The target is a carboxypeptidase regulatory-like domain-containing protein from unclassified Hydrogenophilales, possibly a single domain of it.

Target sequence: MKLKNLAHWILVLGLSGPLLASAADSSEPVLQPVTENGITYISGGNGLEERQALDEVSGEYNLKLVFAEKGSGAYLADVKLSIMNMKGQKVLEAVSDGPWFYVKLAPGRYKITAEAAGQSQTQQARVGGGRLAQRHFYWSVE

Starting antibody Fv, numbered sequentially along each chain: VH: EVQLVESGGGLVQPGGSLRLSCAASGFTLDDYSTHWVRQSPGKGLEWVARISPDGSSTRYADSVKGRFTISADTSKNTAYLQMNSLRAEDTAIYYCSRDASALAHALKYWGQGTLVTVSS VL: DIQMTQSPILLSASVGDRVTITCRASQDIDDHLAWYQQRTNGSPRLLIYSINVLQSGVPSRFSGSRSGTDFTLTISSLQPEDEADYYCQQGDELPFTFGAGTKVEIK

Predicted structure:
Amino acid sequence: MKLKNLAHWILVLGLSGPLLASAADSSEPVLQPVTENGITYISGGNGLEERQALDEVSGEYNLKLVFAEKGSGAYLADVKLSIMNMKGQKVLEAVSDGPWFYVKLAPGRYKITAEAAGQSQTQQARVGGGRLAQRHFYWSVE
Amino acid sequence: EVQLVESGGGLVQPGGSLRLSCAASGFTLDDYSTHWVRQSPGKGLEWVARISPDGSSTRYADSVKGRFTISADTSKNTAYLQMNSLRAEDTAIYYCSRDASALAHALKYWGQGTLVTVSS
Amino acid sequence: DIQMTQSPILLSASVGDRVTITCRASQDIDDHLAWYQQRTNGSPRLLIYSINVLQSGVPSRFSGSRSGTDFTLTISSLQPEDEADYYCQQGDELPFTFGAGTKVEIK
């Protein structure tokens, strides 16, 4: 049920305007991809700015996962993920940084297990058909 | 509670113009895109236009492109559909609605609609 | 554009009957499938999103399912208040497209 805020950038708001501190970090990308064992993923979407940034890079990925509260559609973050191929081999374990999770996988069928609020859900997706595959996961949250 | 209220419909001659408004009230979740969807006898439900939550992206159905303009005033929580060069086939009830990626782009909120009649 | 082919156009059934409505998408739409109810003189009302997730306040007699690109709305025990038009909608890409609708009437 927790909604993430975009409070980080508010502190840049001109409080220190004349202080000639380095501003080198203000133009860095909001989100950073991760590569593990040849698999690249990126997660975020805690606010509109992050979701727009993810939209701009979505073409680099072939699977999108979205995590939300059932009914309300309120976004959920910090979702534990496990992705397995059909041979039962785990190809990725990660924790989402936000409600959106993009990953680039070798073409094939996968089982995606997502855990939030102590509850696990599993879905299958076929990846690599030339389109971004998308799956939504919903939990009842108190 | 979120409510959407359309206004601005009416009777207009072919070639005329109308501006529809969609006022939202209540507490809403961010990340809803605003859509106009119309419904006519025989054609059913037809998507017309979309504007992104921050107003930066617009999309139109081919049947209205170049004639209709969707816009928003986020300070008033209101969206608009400027309809120019109206034709008889634009006669319909016009709904505003909102979708979110969190809901797999389902249209969760709908107004009550405003009737547009284009007739000589 | 993605075509949504909905059947039947008209369904006449008795209270307590199990009814099914089908939509076929012309291509893969992932889980971007919603169902709407529209009563006479009313606006569309979201019933189900993401194939099979009931919107808040929708009775549990409504359910959704999928087989490939075929999607089904089921009412397990039809009630008088379920008399309405029903529409499927794909949200995978713009233009969003709707089925032609199914009128459900109580006989």

All structures and binding changes here are computational predictions, not measurements.

Is light p.Asp28Ala/p.Asp31Asn a neutral change as far as binding goes?

Result: No, it is predicted to be highly detrimental. In CDR-L1, Asp28 only grazes target Arg131, while Asp31 hydrogen-bonds to both the backbone and side chain of target His136. The mutant has no reliable modelled pose. Removing two negative charges near the target's arginines may be the cause.

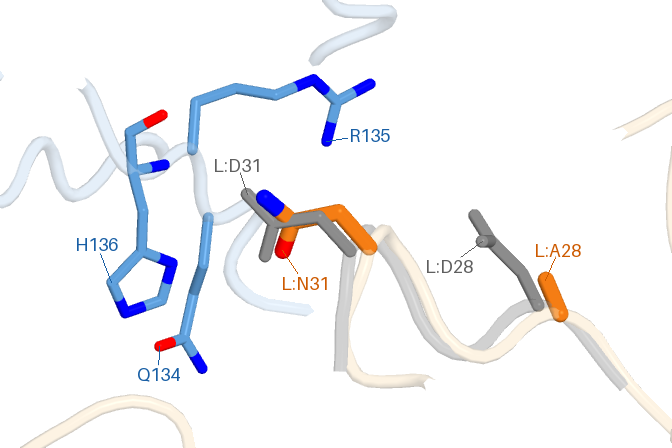
Light p.Asp28Ala/p.Asp31Asn overlaid on the starting pose near target Gln134, Arg135 and His136, with old side chains gray, new ones orange and target residues blue. The close-ups each come from a single predicted structure, whose polar contacts are dashed; the description keeps to bonds found in a majority of the models.

How does heavy p.Ser101Tyr/p.Lys108Tyr alter the way the binder recognises the target?

Result: Predicted recognition improves. In CDR-H3, Ser101 touches target Trp100 and makes a backbone hydrogen bond to His136. Tyrosine keeps both, extends over target Lys64, Val66, Gln134 and His136, and hydrogen-bonds to Gln134. Heavy 108 shifts its hydrogen bond from the backbone of target Ser72 to that of Gly71. The broader coverage plausibly outweighs lost bonds to target Gln52 and Tyr75. Both swaps carry forward.

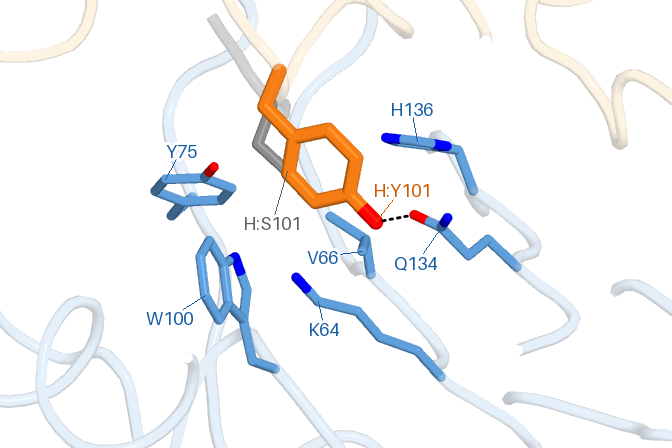
Heavy p.Ser101Tyr beside target Lys64, Val66, Trp100, Gln134 and His136.

Is heavy p.Tyr101Arg with light p.Asp31Phe harmful or helpful?

Result: Very harmful in the model, which finds no dependable pose. Arginine would bring positive charge near target Lys64, and phenylalanine cannot reproduce the side-chain hydrogen bonding of light Asp31 at target His136. Either could be responsible.

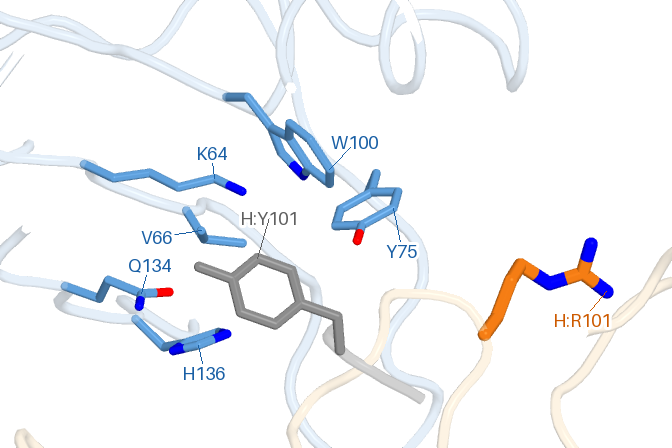
Heavy p.Tyr101Arg overlaid on the earlier pose near target Lys64, Trp100 and His136.

Would heavy p.Tyr32Gln/p.Tyr101Glu strengthen how the binder grips the target?

Result: Yes, it strengthens predicted binding. Glu101 gives up tyrosine's contacts with target Gln134 but forms a salt bridge with Lys64 and an extra hydrogen bond to His136, still resting against Val66 and Trp100. Heavy Asp54 regains its bond to target Gln52, while heavy Tyr108 loses its bond to Gly71. Heavy 32 in CDR-H1 makes no lasting contact in either form, so charge pairing is the likelier explanation, though it is not tested alone. Both swaps join the best design so far.

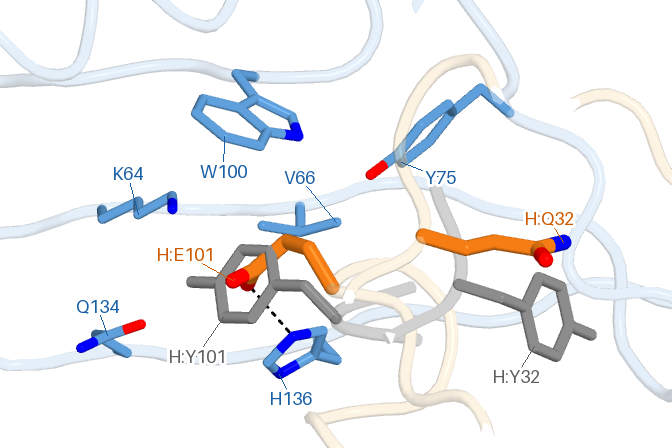
Heavy p.Tyr32Gln/p.Tyr101Glu with target Lys64, Val66, Trp100 and His136.

Is the mutant combining heavy p.Glu101Phe and light p.Gln55Tyr a weaker or stronger partner for the target?

Result: Much weaker, the model suggests. Phe101 retains only the contact with target Trp100 and the backbone bond to His136, losing the salt bridge to Lys64. Light 55 in CDR-L2 merely brushes target Gly71 before and after. A ring without a polar group seems a poor match for the site around heavy 101.

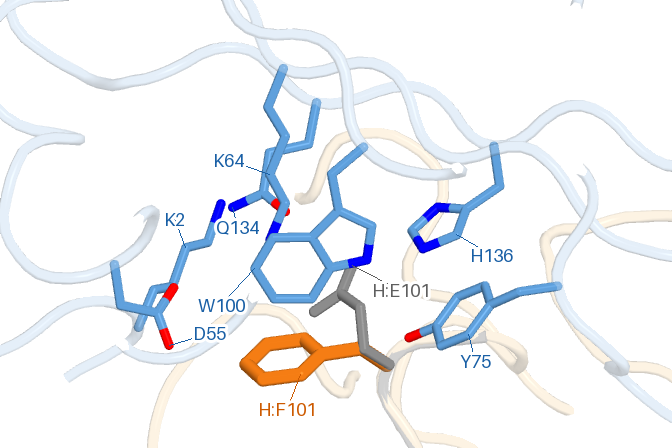
Heavy p.Glu101Phe near target Lys64, Trp100 and His136.

True or false: light p.Asp28Glu/p.Leu54Thr would boost the binder's affinity for the target.

Result: True, predicted affinity goes up. Glu28 lies against target Arg131, where aspartate makes a salt bridge in the preceding design. Light 54 in CDR-L2 has no persistent contact as leucine or threonine. These contacts do not explain the gain. Both swaps are kept.

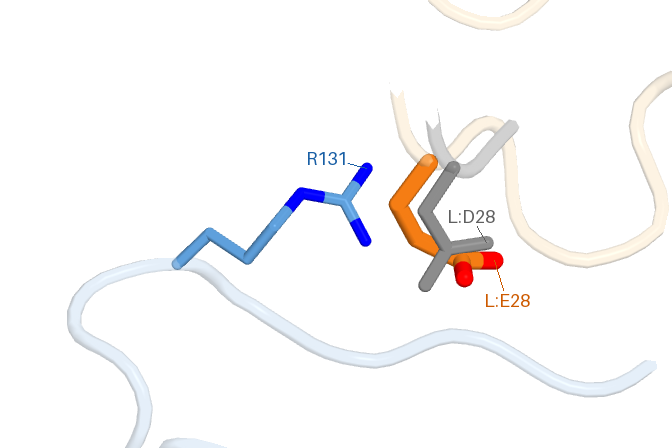
Light p.Asp28Glu beside target Arg131.

Is heavy p.Ala102Ile with light p.Ser56Thr a neutral change for binding?

Result: Yes, roughly neutral in the prediction. Ala102 in CDR-H3 sits against target Gly73 and Tyr75, while isoleucine meets Ala68, Ala74 and Tyr75. Both make backbone hydrogen bonds to target Tyr75 and Tyr138, which may explain the tolerance. Heavy Asp31 loses its bond to Tyr75, and light 56 in CDR-L2 still only skims target Gly71. Neither swap is kept.

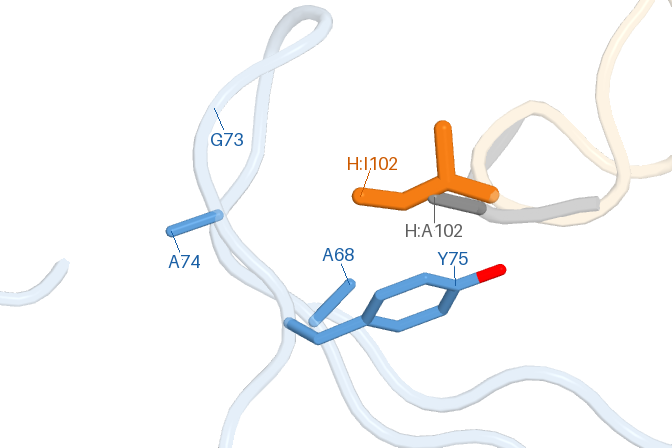
Heavy p.Ala102Ile among target Ala68, Gly73, Ala74 and Tyr75.

How does heavy p.Ala102Gln with light p.Glu28Gln alter recognition of the target?

Result: Modelled recognition is essentially unchanged. Gln102 keeps alanine's packing and its backbone bond to target Tyr138, and now bonds to Tyr75 through its side chain. Heavy Asp31 again loses its own bond to that tyrosine. Light Gln28 leans on target Arg131 as glutamate does, suggesting that charge is dispensable there. The best design so far stands.

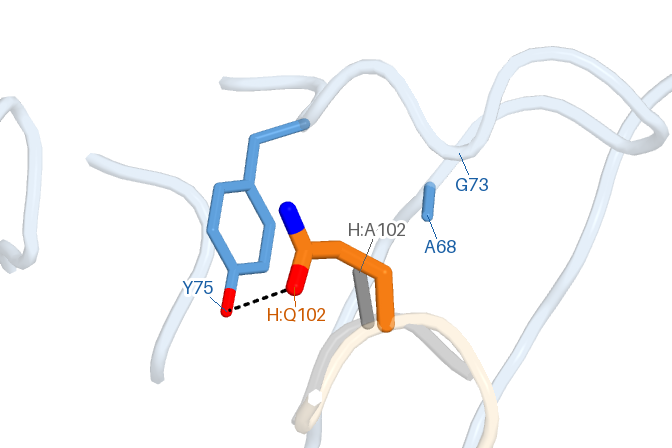
Heavy p.Ala102Gln near target Ala68, Gly73 and Tyr75.

Is heavy p.Glu101Ile/p.Ala104Leu harmful or helpful?

Result: Severely harmful, according to the prediction. Ile101 touches only target Trp100, giving up Lys64, Val66 and both hydrogen bonds to His136. Leu104, also in CDR-H3, contacts target His136 just as alanine does. Heavy Leu103 gains some packing, but the salt bridge from heavy Asp31 to target Arg51 disappears. Losing polar contacts at heavy 101 probably matters, although the bulkier Leu104 may contribute.

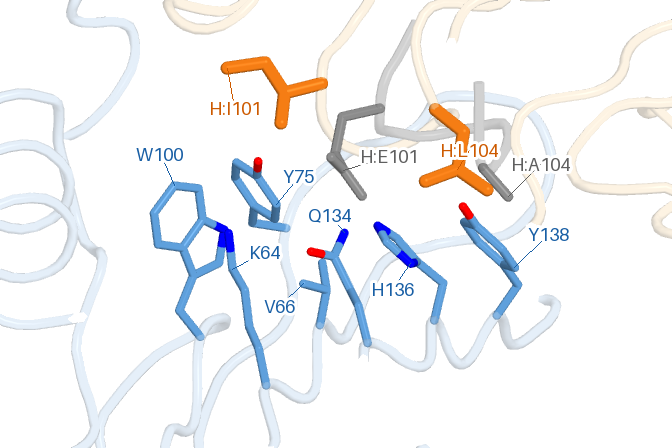
Heavy p.Glu101Ile/p.Ala104Leu with target Lys64, Trp100, His136 and Tyr138.

Would heavy p.Asp54Ala with light p.Glu28Tyr tighten the binder's grip?

Result: No, it weakens the predicted grip. Alanine in CDR-H2 cannot make the hydrogen bond from Asp54 to target Gln52 and has no stable contact. Light Tyr28 only grazes target Arg126 and Arg131, whereas glutamate rests against Arg131. The two losses cannot be separated.

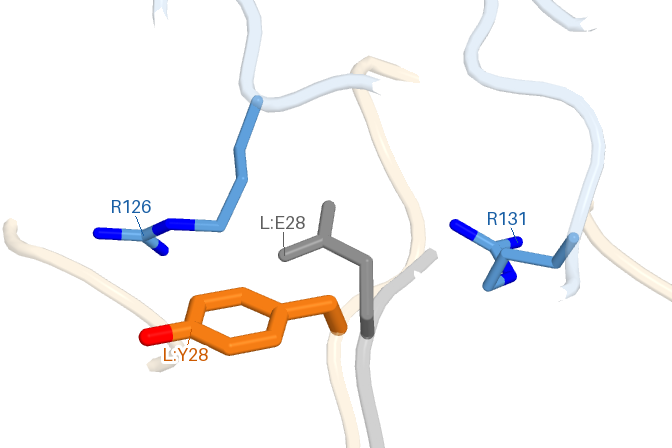
Light p.Glu28Tyr near target Arg126 and Arg131.

Is the mutant combining heavy p.Asp31Phe and light p.Asp31Tyr a weaker or stronger partner?

Result: Far weaker, by prediction. In CDR-H1, phenylalanine trades a salt bridge to target Arg51 and a hydrogen bond to Tyr75 for packing against Gly73, Ala74 and Tyr75. Light Tyr31 keeps contact with target Arg135 but loses His136, which also loses a hydrogen bond from heavy Glu101 and contact with heavy Ala104. The new contacts evidently do not repay these losses.

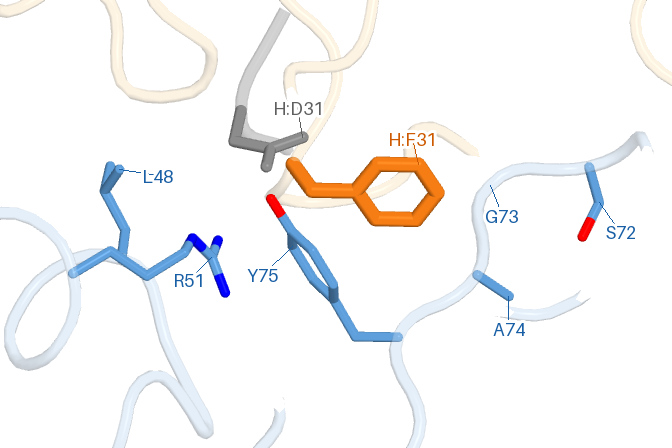
Heavy p.Asp31Phe near target Arg51, Gly73, Ala74 and Tyr75.

True or false: heavy p.Asp54Asn with light p.Asp31Asn would raise affinity for the target.

Result: False; computed affinity falls sharply. Heavy Asn54 loses the hydrogen bond to target Gln52, and light Asn31 loses both bonds to target His136, leaving only glancing contacts. Light Glu28 also leaves target Arg131. Asparagine is nearly the same shape as aspartate, so the carboxylate itself appears to matter at one or both positions.

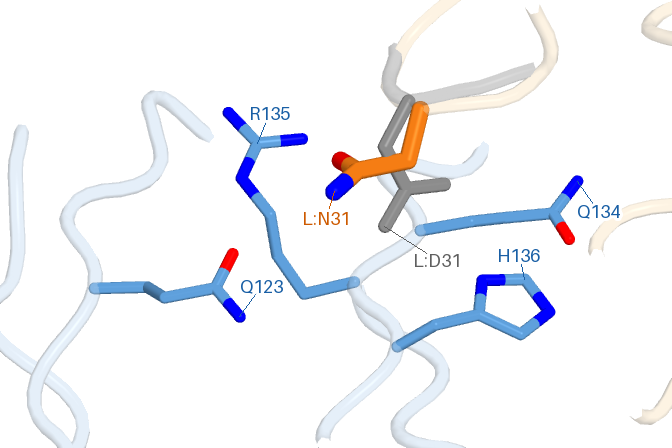
Light p.Asp31Asn beside target Gln134, Arg135 and His136.

Is light p.Ser50Ile/p.Val53Gln neutral as far as binding goes?

Result: No, a large loss is predicted. In CDR-L2, Ile50 adds target His136 to serine's contact with Tyr138, while Gln53 keeps Tyr138 but loses valine's contact with Lys70. Heavy-chain contacts with target Arg51, Tyr75 and Val66 also drop away. The branched isoleucine may crowd this spot and shift the binder.

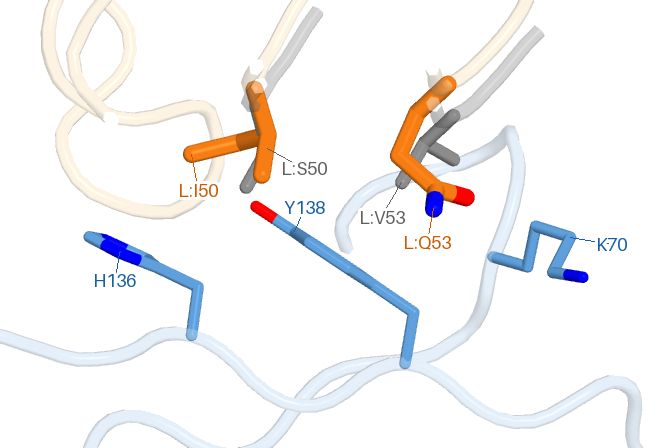
Light p.Ser50Ile/p.Val53Gln with target Lys70, His136 and Tyr138.

How does light p.His32Tyr/p.Val53Gln alter the way the binder recognises the target?

Result: Predicted recognition stays about level. Tyr32 in CDR-L1 keeps histidine's contact with target Gln134, hydrogen-bonds to it and reaches His136. Gln53 again loses target Lys70. Heavy Asp30 and Asp31 lose their salt bridges to target Arg51, while heavy Glu101 gains one. Because Gln53 is tolerated here, Ile50 is the likelier cause of the previous loss, unless Tyr32 compensates. Neither swap is adopted.

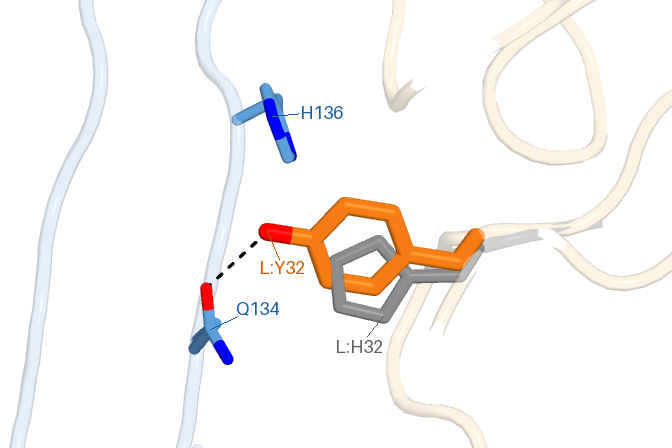
Light p.His32Tyr beside target Gln134 and His136.

The best design overall carries heavy p.Tyr32Gln/p.Ser101Glu/p.Lys108Tyr and light p.Asp28Glu/p.Leu54Thr. It is predicted to bind far better than the start, with a confidently modelled interface.

Final sequence: VH: EVQLVESGGGLVQPGGSLRLSCAASGFTLDDQSTHWVRQSPGKGLEWVARISPDGSSTRYADSVKGRFTISADTSKNTAYLQMNSLRAEDTAIYYCSRDAEALAHALYYWGQGTLVTVSS VL: DIQMTQSPILLSASVGDRVTITCRASQEIDDHLAWYQQRTNGSPRLLIYSINVTQSGVPSRFSGSRSGTDFTLTISSLQPEDEADYYCQQGDELPFTFGAGTKVEIK

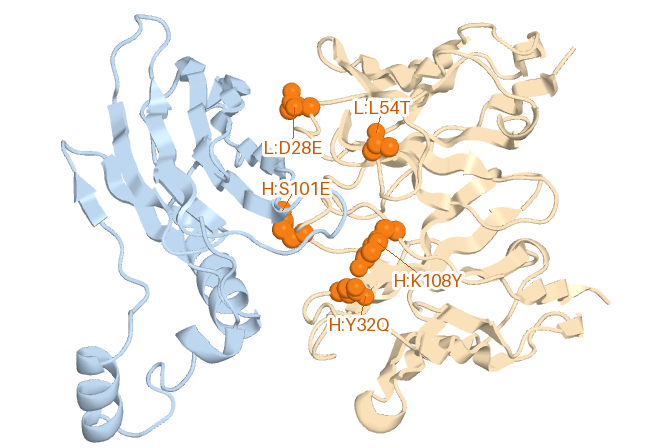
The final complex, with the target pale blue, the binder pale orange and side chains that differ from the start as orange spheres.

The predictions favor acidic side chains facing this target's basic residues and hydrogen-bond donors. At heavy 101, glutamate does best, pairing with target Lys64 and bonding to His136, and tyrosine also serves. Light 31 appears to need aspartate against target His136, since every mutant replacing it fares far worse, though always alongside a second swap. Light Asp30 and Asp92, never varied, pair with target Arg131, and Asp30 also with Arg135. Heavy Asp30 and Asp31 engage target Arg51, and heavy Asp54 bonds to Gln52.

Light Tyr49, Ser50 and Val53 cover target Tyr138, with a small residue seemingly preferred at 50. Heavy 102 accepts alanine, isoleucine or glutamine while keeping its backbone bond to that tyrosine. Light 28 tolerates glutamate or glutamine, and light 32 histidine or tyrosine. The predictions argue against arginine or purely hydrophobic residues at heavy 101, extra bulk at light 50, and trading the aspartates at light 31, heavy 31 or heavy 54 for uncharged side chains.